Swapping side chains in an antibody against an Undibacterium protein

The target is a DUF7684 domain-containing protein from Undibacterium. Its sequence is: MTNEPIYLHLKPGADPSDISACSPYVAIVMIEDDVTPEWRATISRWLVDTGCLYMIAWGKECALWDDVVDWCQLEKYDFGDYPEDSFLPTCWFEDYTLEEVFEFAKVHVAHPTVELRHTVLLHISACRNDDAILRAYADA

The binder is an antibody Fv, which starts as: VH: QVQLVQSGAEVKKPGASVKVSCKASGYTLTIKYMHWVRQAPGQRLEWMGWIFLSYGAAKYSQKFQGRVTITRDTSASTAYMELSSLRSEDTAVYYCAGNRKGRPSSRNLAYWGQGTLVTVSS VL: DIQMTQSPSTLSASVGDRVTITCRASQSVYNFLAWYQQKPGKAPKLLIYDASFLQSGVPSRFSGSGSGTEFTLTISSLQPDDFATYYCQQYYGLEYTFGQGTKVEIK

This is the structural model for those sequences.
């Protein structure tokens, strides 16, 4: 079942928009520029709060993005039990092409209790690149 | 590759506590969660809890809540499991286990320590 | 918590036999299931993850299948090194649980 992906551009330091209408969604976070730790934490919390239920990080410091998003989920539930509908798997890819990450997302991403309605292509960079990224996603 | 090396066997009396260590070497910063699993003689594997190594927060099995404490020392690349109020039923081999972070299948337990036998006898 | 039940508990087989071990979950664990091999005095060794993926370094005679509540580990042609105890384990829930084990013995 194919959903049209949503390209979202976010310059480092920018305020994110409310994307709760996309809930529940897969986030593919493509980090192409340096960011501050404080802003990474803000965006990671925003992903959790707006209904991300599967997060894939690729690019600069993607392992830190993986850790911080996973931490935000734990913190939201005070490090206790949480509903199965709120389970948030995270992963990251180093040394892979973006097309390989998109292929993984199309084939392997699933949530155990909810149907993920949307794929959000979150592009963190100084400049938009929606045509190239959407094409790479379509061709994968 | 990741190697997990545990402290040696221990003999304890009922009511005492035991603290087992697990030192990660090689690519030590690549493990996200360190788990503790025990196995009593002839019994199935039993999960006790995990610790998120980067942040130091731990989660415990309901069975062991109140008796188990899992901690870590990042400067020594070491995790610890302490079990208090020991009973003879706590006689088991205690394992640390985990997986490398990053790949999508990292939630399974690919790396295991050699095990630490804890014997609780009166 | 999620109960994991293996069958059979013990299995006698000869070198060259095809061996099948099953694992049933009390509720869906989707594909969050692993298979481990354990020999006496040794730590468990991961064989299969996410129900069907072979861990690096594991011989191709091992395979896994299933999803949801029913899972199978197959050894296509049993070798002398394969006499051991096998455990399934779910990692979907917050608390990980293991099956009771299946001991594969020489006939």
């Amino acid at each position: 079942m194919t959903n049209e992906p949503i390209y979202l551009h976010l310059k480092p330091g920018a305020d994110p928009s409310d994307i709760s209408a996309c809930s529940p969604y897969v986030a593919i976070v493509m980090i192409e520029d340096d960011v501050t730790p404080e802003w990474r934490a803000t965006i990671s919390r925003w992903l959790v709060d707006t209904g991300c239920l599967y997060m894939i990080a690729w690019g600069k410091e993607c392992a830190l993005w993986d850790d911080v998003v996973d931490w935000c989920q734990l913190e939201k539930y005070d490090f206790g039990d949480y509903p199965e509908d709120s389970f948030l798997p995270t992963c990251w890819f180093e040394d892979y092409t973006l097309e390989e990450v998109f292929e993984f997302a199309k084939v392997h991403v699933a949530h155990p209790t909810v149907e993920l309605r949307h794929t959000v292509l979150l592009h963190i960079s100084a400049c938009r690149n929606d045509d190239a990224i959407l094409r790479a996603y379509a061709d994968a | 590759q990741v190697q997990l090396v545990q402290s040696g066997a221990e003999v304890k009396k009922p009511g005492a506590s035991v603290k087992v260590s697990c030192k990660a070497s090689g690519y030590t910063l690549t493990i996200k969660y360190m788990h503790w699993v025990r196995q009593a003689p002839g019994q199935r594997l039993e999960w006790m809890g995990w610790i998120f190594l980067s942040y130091g927060a731990a989660k415990y099995s309901q069975k062991f809540q109140g008796r188990v404490t899992i901690t870590r020392d990042t400067s020594a690349s070491t995790a610890y499991m302490e079990l208090s109020s020991l009973r003879s039923e706590d006689t088991a081999v205690y394992y640390c286990a985990g997986n490398r972070k990053g790949r999508p299948s990292s939630r399974n337990l690919a790396y295991w320590g050699q095990g630490t036998l804890v014997t609780v006898s009166s | 918590d999620i109960q994991m039940t293996q069958s059979p508990s013990t299995l006698s087989a000869s070198v060259g036999d095809r061996v099948t071990i099953t694992c049933r979950a009390s509720q869906s664990v989707y594909n969050f299931l692993a298979w481990y091999q354990q020999k006496p005095g040794k730590a468990p060794k991961l064989l299969i993850y996410d129900a069907s993926f072979l861990q690096s370094g594991v011989p191709s005679r091992f395979s896994g299948s299933g999803s949801g509540t029913e899972f199978t580990l197959t050894i296509s042609s049993l070798q002398p090194d394969d006499f051991a105890t096998y455990y399934c384990q779910q990692y979907y829930g917050l608390e990980y649980t293991f099956g009771q084990g299946t001991k594969v013995e020489i006939k």

The site mixes acidic and aromatic residues. The target presents Asp66, Asp67, Asp70, Trp71 and Leu74 on a helix, and Thr90, Cys91 and Trp92 on a strand. Tyr82, Glu84, Phe87, Glu94 and Pro112 extend this surface.

Every structure and binding effect here is computed, and none is measured. Numbering runs sequentially along each chain. Each mutant is built from and compared with the baseline, the best design so far.

1. Problem: Can heavy Leu29Arg with heavy Lys101Ser be regarded as beneficial for engaging the target? Solution: Yes, the predicted benefit is large. In CDR-H1, Leu29 has no stable partner, whereas Arg29 forms a salt bridge with target Glu94. In CDR-H3, position 101 trades a salt bridge with target Asp67 for a hydrogen bond to target Trp92, which heavy Thr30 now also touches. Either swap could drive the gain, and both enter the baseline.

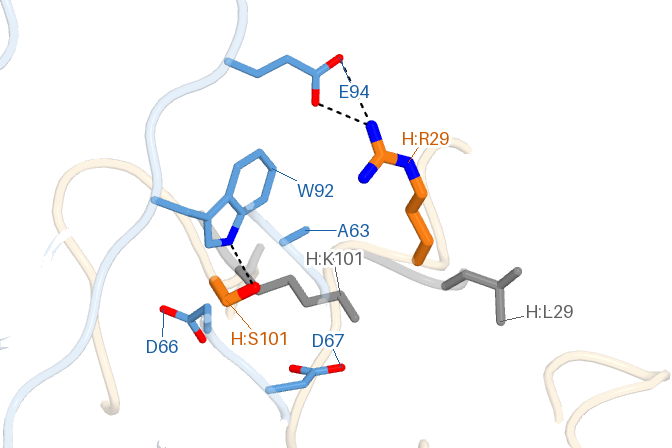
Heavy Leu29Arg and Lys101Ser, with old side chains gray, new ones orange, and target residues including Asp67, Trp92 and Glu94 blue. Throughout, dashed lines are the polar contacts of just the one model drawn; some don't hold up in repeat predictions, and the text doesn't count them.

2. Problem: Suppose we swap in heavy Tyr55Leu and light Phe32Tyr. Would that be an upgrade? Solution: No, it is a severe predicted downgrade. In the baseline, heavy Tyr55 in CDR-H2 rests against target Trp71, and light Phe32 in CDR-L1 against target Phe87 and Pro112. The mutant cannot be placed reliably on the target, and neither swap can be singled out.

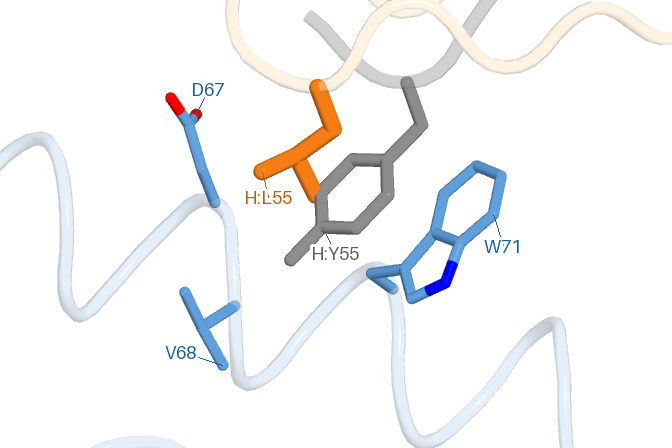
Heavy Tyr55Leu with target Asp67, Val68 and Trp71.

3. Problem: What is the expected outcome of heavy Pro104Lys? Solution: Probably much diminished binding. This CDR-H3 proline makes no lasting target contact, yet the lysine mutant has no dependable modelled complex. Proline restricts the backbone, so it may shape the loop for its neighbours.

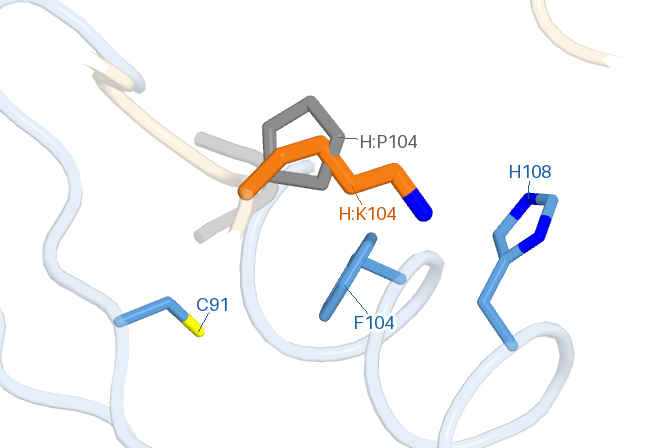
Heavy Pro104Lys with target Cys91, Phe104 and His108.

4. Problem: Do heavy Tyr55Glu, Lys59Phe and Ser101Asp cost us anything? Solution: Yes, much predicted binding is lost. The original residues respectively pack against target Trp71, hydrogen-bond to the target Phe79 backbone, and hydrogen-bond to target Trp92. Their replacements' contacts are uncertain. Adding two acids while removing a lysine plausibly suits this acidic site poorly.

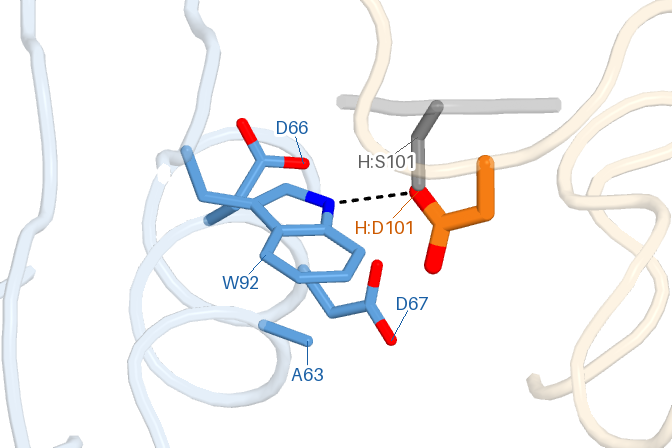
Heavy Ser101Asp with target Asp66, Asp67 and Trp92.

5. Problem: Can heavy Gly102Thr, Ser105Asp and Arg107Ile be considered beneficial? Solution: No, they are predicted to be highly detrimental. In the baseline CDR-H3, Ser105 hydrogen-bonds to the target Thr90 backbone and lies against target Cys91. Gly102 grazes the same strand, and Arg107 brushes target Phe87. No convincing bound arrangement emerges for the mutant. Crowding or added negative charge could be responsible.

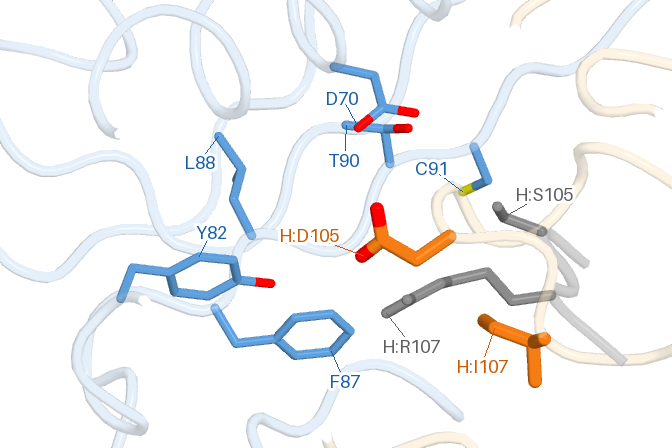
Heavy Ser105Asp and Arg107Ile overlaid on the baseline pose, with target Asp70, Phe87, Thr90 and Cys91.

6. Problem: Suppose we try heavy Tyr33Trp. Is that an upgrade? Solution: No, it is a computed downgrade. Either ring at this CDR-H1 position touches target Leu74, but only tyrosine hydrogen-bonds to target Asp70, suggesting that its hydroxyl matters. Elsewhere, light Tyr92 gains a hydrogen bond to target Glu84, while heavy Thr30 and Arg103 lose some packing.

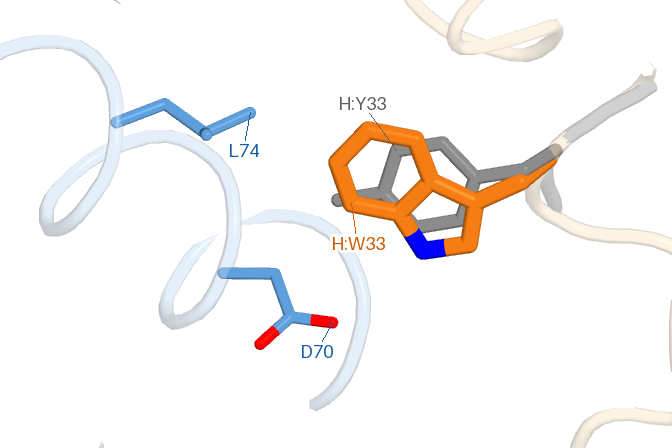
Heavy Tyr33Trp with target Asp70 and Leu74.

7. Problem: What should we expect from heavy Ser54Arg? Solution: Binding is predicted to diminish. In CDR-H2, serine only skims target Asp67, while arginine forms a salt bridge with it and reaches target Leu64. Heavy Arg103 loses contact with target Phe104, but the contacts do not clearly explain the decline.

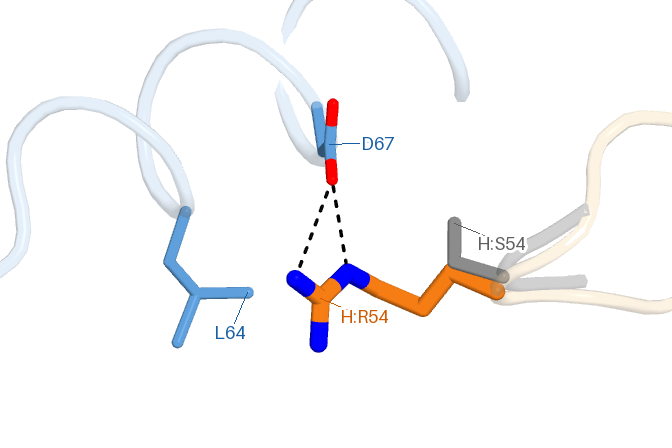
Heavy Ser54Arg with target Leu64 and Asp67.

8. Problem: Does heavy Lys32Gly cost us anything? Solution: Yes, modelled binding falls sharply. This CDR-H1 lysine forms salt bridges with target Asp66 and Asp70. Glycine has no side chain to do so, and the mutant's placement is unresolved. The charge pairing probably anchors the loop, though glycine's flexibility may also hurt.

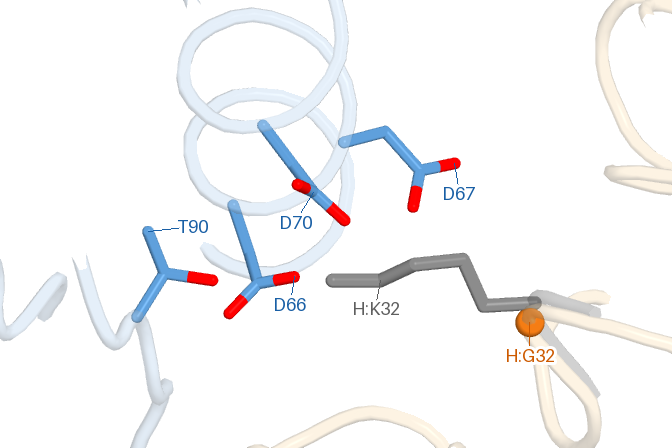
Heavy Lys32Gly overlaid on the baseline pose, with target Asp66, Asp70 and Thr90.

9. Problem: Can heavy Tyr55Asn be regarded as beneficial? Solution: No, it is strongly detrimental in the prediction. Tyrosine offers target Trp71 a broad ring, which small, polar asparagine probably cannot replace. The mutant yields no trustworthy structure in which to check this.

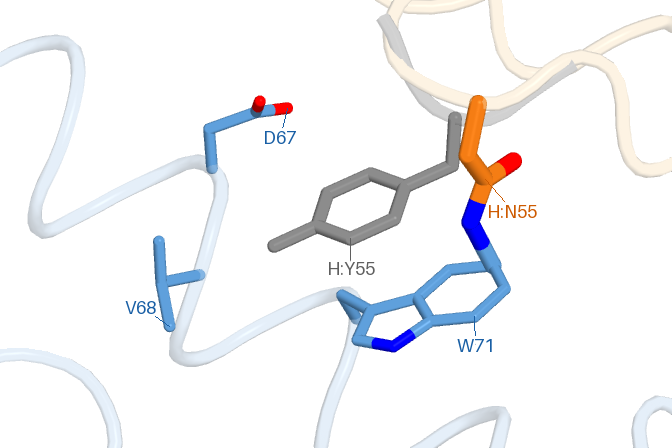
Heavy Tyr55Asn with target Asp67, Val68 and Trp71.

10. Problem: Suppose we swap in light Gly93Arg. Would that be an upgrade? Solution: Yes, a predicted upgrade. The CDR-L3 glycine has no consistent contact. Arginine lies along target Tyr82, Glu84 and Phe87, hydrogen-bonding to the Tyr82 backbone and forming a salt bridge with Glu84. Its length and charge appear to suit this aromatic, acidic patch. Heavy Arg107 also gains a salt bridge with target Asp70. The swap joins the baseline.

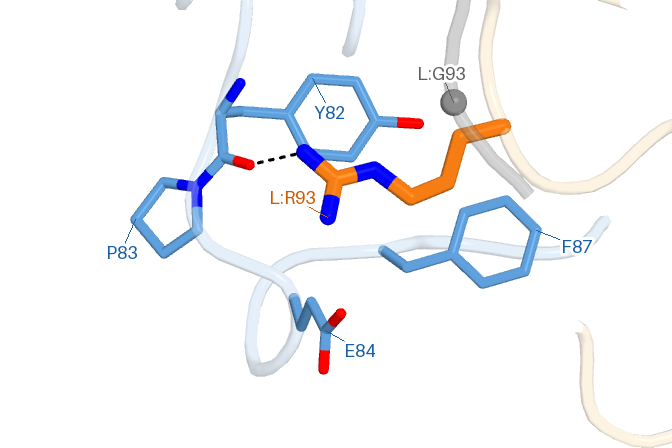
Light Gly93Arg with target Tyr82, Glu84 and Phe87.

11. Problem: What is the expected outcome of heavy Phe52Glu, heavy Ala58Arg and light Tyr30Thr? Solution: Probably greatly diminished binding. Heavy Phe52 covers target Asp67, Asp70, Trp71 and Leu74, while heavy Ala58 has no regular partner. Light Tyr30 hydrogen-bonds to target Glu84 and touches target Pro112 and Thr113. The mutant's contacts cannot be assigned. Replacing a ring with an acid beside two aspartates is a plausible cause, though untested alone.

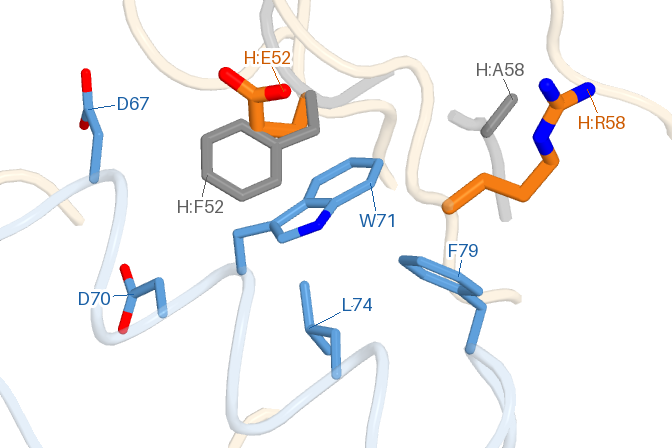
Heavy Phe52Glu and Ala58Arg with target Asp67, Asp70, Trp71, Leu74 and Phe79.

12. Problem: Does heavy Ala58Leu cost us anything? Solution: Yes, the predicted loss is large. Neither side chain at this CDR-H2 position holds a target contact, but heavy Phe52 loses its packing against target Asp70. The extra bulk may disturb the loop, although the contacts hardly explain so large an effect.

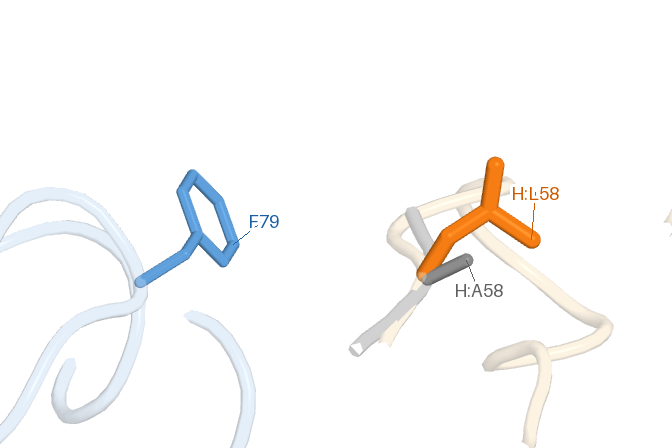
Heavy Ala58Leu with target Phe79.

13. Problem: Can heavy Tyr55Ile be counted as beneficial? Solution: No, it is computed to be very detrimental. Isoleucine still touches target Trp71, and heavy Arg103 gains a hydrogen bond to target Tyr96. However, heavy Ala57 leaves target Phe79, and heavy Arg107 loses its salt bridge to target Asp70. Together with the asparagine result, this suggests that tyrosine's shape matters and hydrophobicity alone is insufficient.

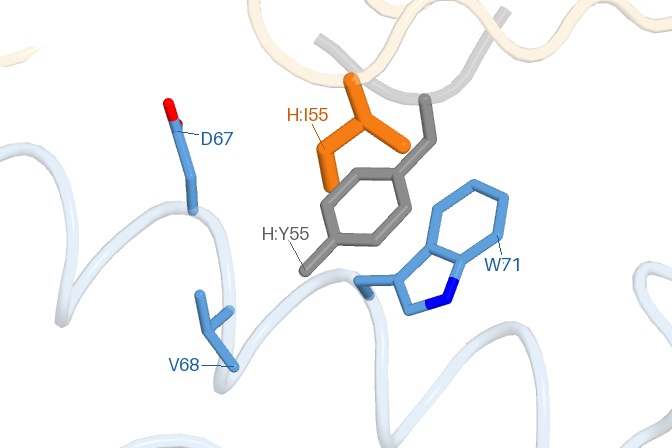
Heavy Tyr55Ile with target Asp67, Val68 and Trp71.

14. Problem: Suppose we introduce heavy Thr30Leu. Is that an upgrade? Solution: Yes, a modelled upgrade. In CDR-H1, threonine now only grazes target Trp92, whereas leucine packs against it, probably burying more of the ring. Heavy Lys32 gains packing with target Asp70, although light Arg93 loses its salt bridge and light Leu94 leaves target Tyr82. The swap is carried forward.

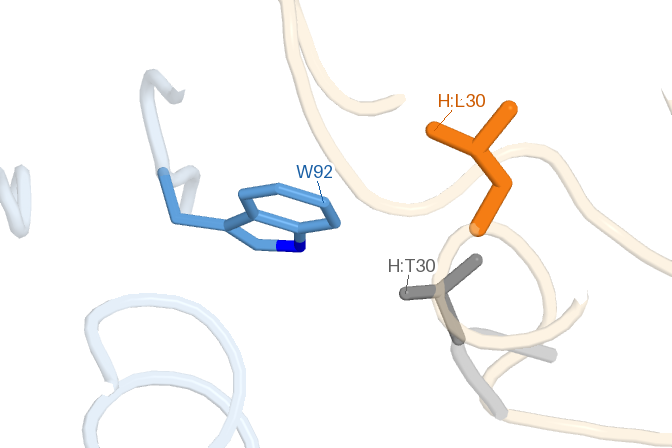
Heavy Thr30Leu with target Trp92.

15. Problem: What is the expected outcome of heavy Arg103Ala with light Phe32Tyr and Tyr92Phe? Solution: Probably improved binding. Heavy position 103 keeps its backbone hydrogen bond with target Trp92, while its packing shifts from target Tyr96 to Phe93. Light Tyr32 preserves the contacts with target Phe87 and Pro112. Light Phe92 settles against target Glu84 and Phe87, where tyrosine scarcely reaches Glu84, and light Arg93 regains its salt bridge. All three swaps enter the baseline, with the credit undivided. Since light Tyr32 is tolerated here, heavy Tyr55Leu looks the likelier cause of mutant 2's decline.

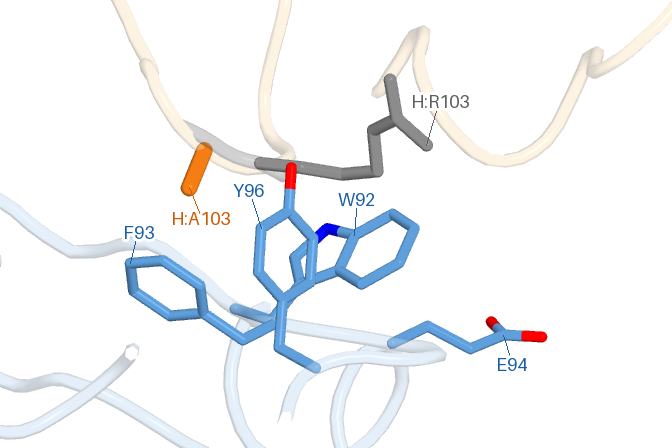
Heavy Arg103Ala with target Trp92, Phe93 and Tyr96.

16. Problem: Do heavy Tyr55Glu, heavy Ala103Val and light Leu94His cost us anything? Solution: Yes, a great deal of predicted binding. Heavy Glu55 still touches target Trp71, but heavy Phe52 and Ser54 lose contacts along that helix. Heavy Val103 stays against target Phe93 but lacks the backbone bond to target Trp92. Light His94 gives up leucine's contacts with target Gly80 and Asp81. Any of these losses could contribute, and the baseline stands.

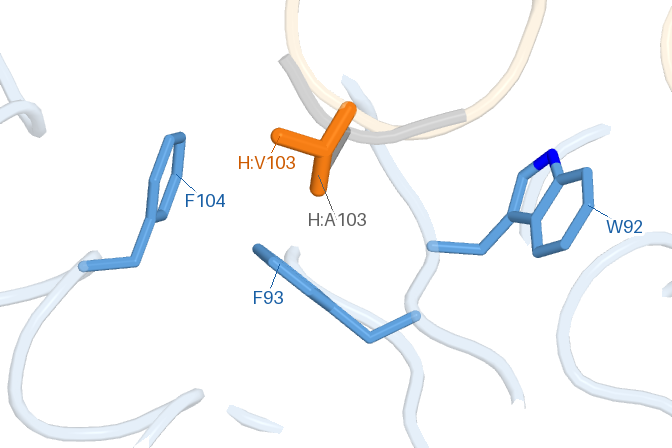
Heavy Ala103Val with target Trp92, Phe93 and Phe104.

Mutant 15 is the best design overall, with a confidently modelled interface and far better predicted binding than the start. It carries heavy Leu29Arg, Thr30Leu, Lys101Ser and Arg103Ala, plus light Phe32Tyr, Tyr92Phe and Gly93Arg.

Its sequence is: VH: QVQLVQSGAEVKKPGASVKVSCKASGYTRLIKYMHWVRQAPGQRLEWMGWIFLSYGAAKYSQKFQGRVTITRDTSASTAYMELSSLRSEDTAVYYCAGNRSGAPSSRNLAYWGQGTLVTVSS VL: DIQMTQSPSTLSASVGDRVTITCRASQSVYNYLAWYQQKPGKAPKLLIYDASFLQSGVPSRFSGSGSGTEFTLTISSLQPDDFATYYCQQYFRLEYTFGQGTKVEIK

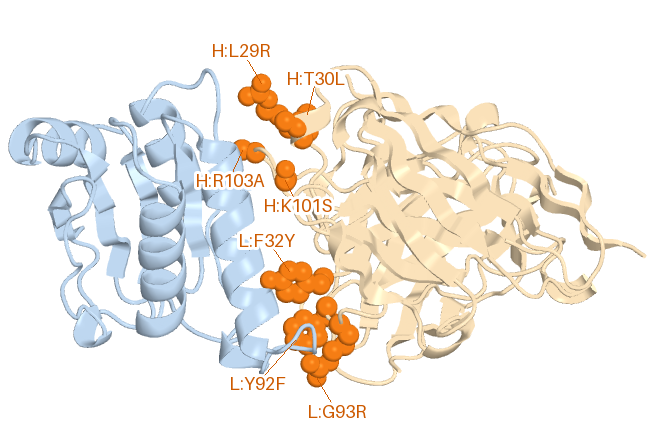
The whole final complex, with the target pale blue, the binder pale orange, and side chains that differ from the start as orange spheres.

Against this target, the predictions favor well-placed positive charges: heavy Lys32 at target Asp66 and Asp70, light Arg93 at target Glu84, and possibly heavy Arg29, tested only alongside heavy Ser101, at target Glu94. Along the target helix, they favor keeping the rings of heavy Tyr33, Phe52 and Tyr55. At the strand, they favor hydrophobic heavy Leu30 against target Trp92, and a CDR-H3 that retains Pro104 and hydrogen-bonds through small residues at 101, 103 and 105. Aromatics at light 30, 32 and 92 cover the patch around target Phe87 and Pro112, though their individual worth is untested.

The predictions disfavor replacing heavy Tyr55 or enlarging heavy Ala58, and every mutant with an added acid fares poorly, albeit always with other swaps present. Extra positive charge is no guarantee either, since heavy Arg54 makes a new salt bridge and still lowers predicted binding.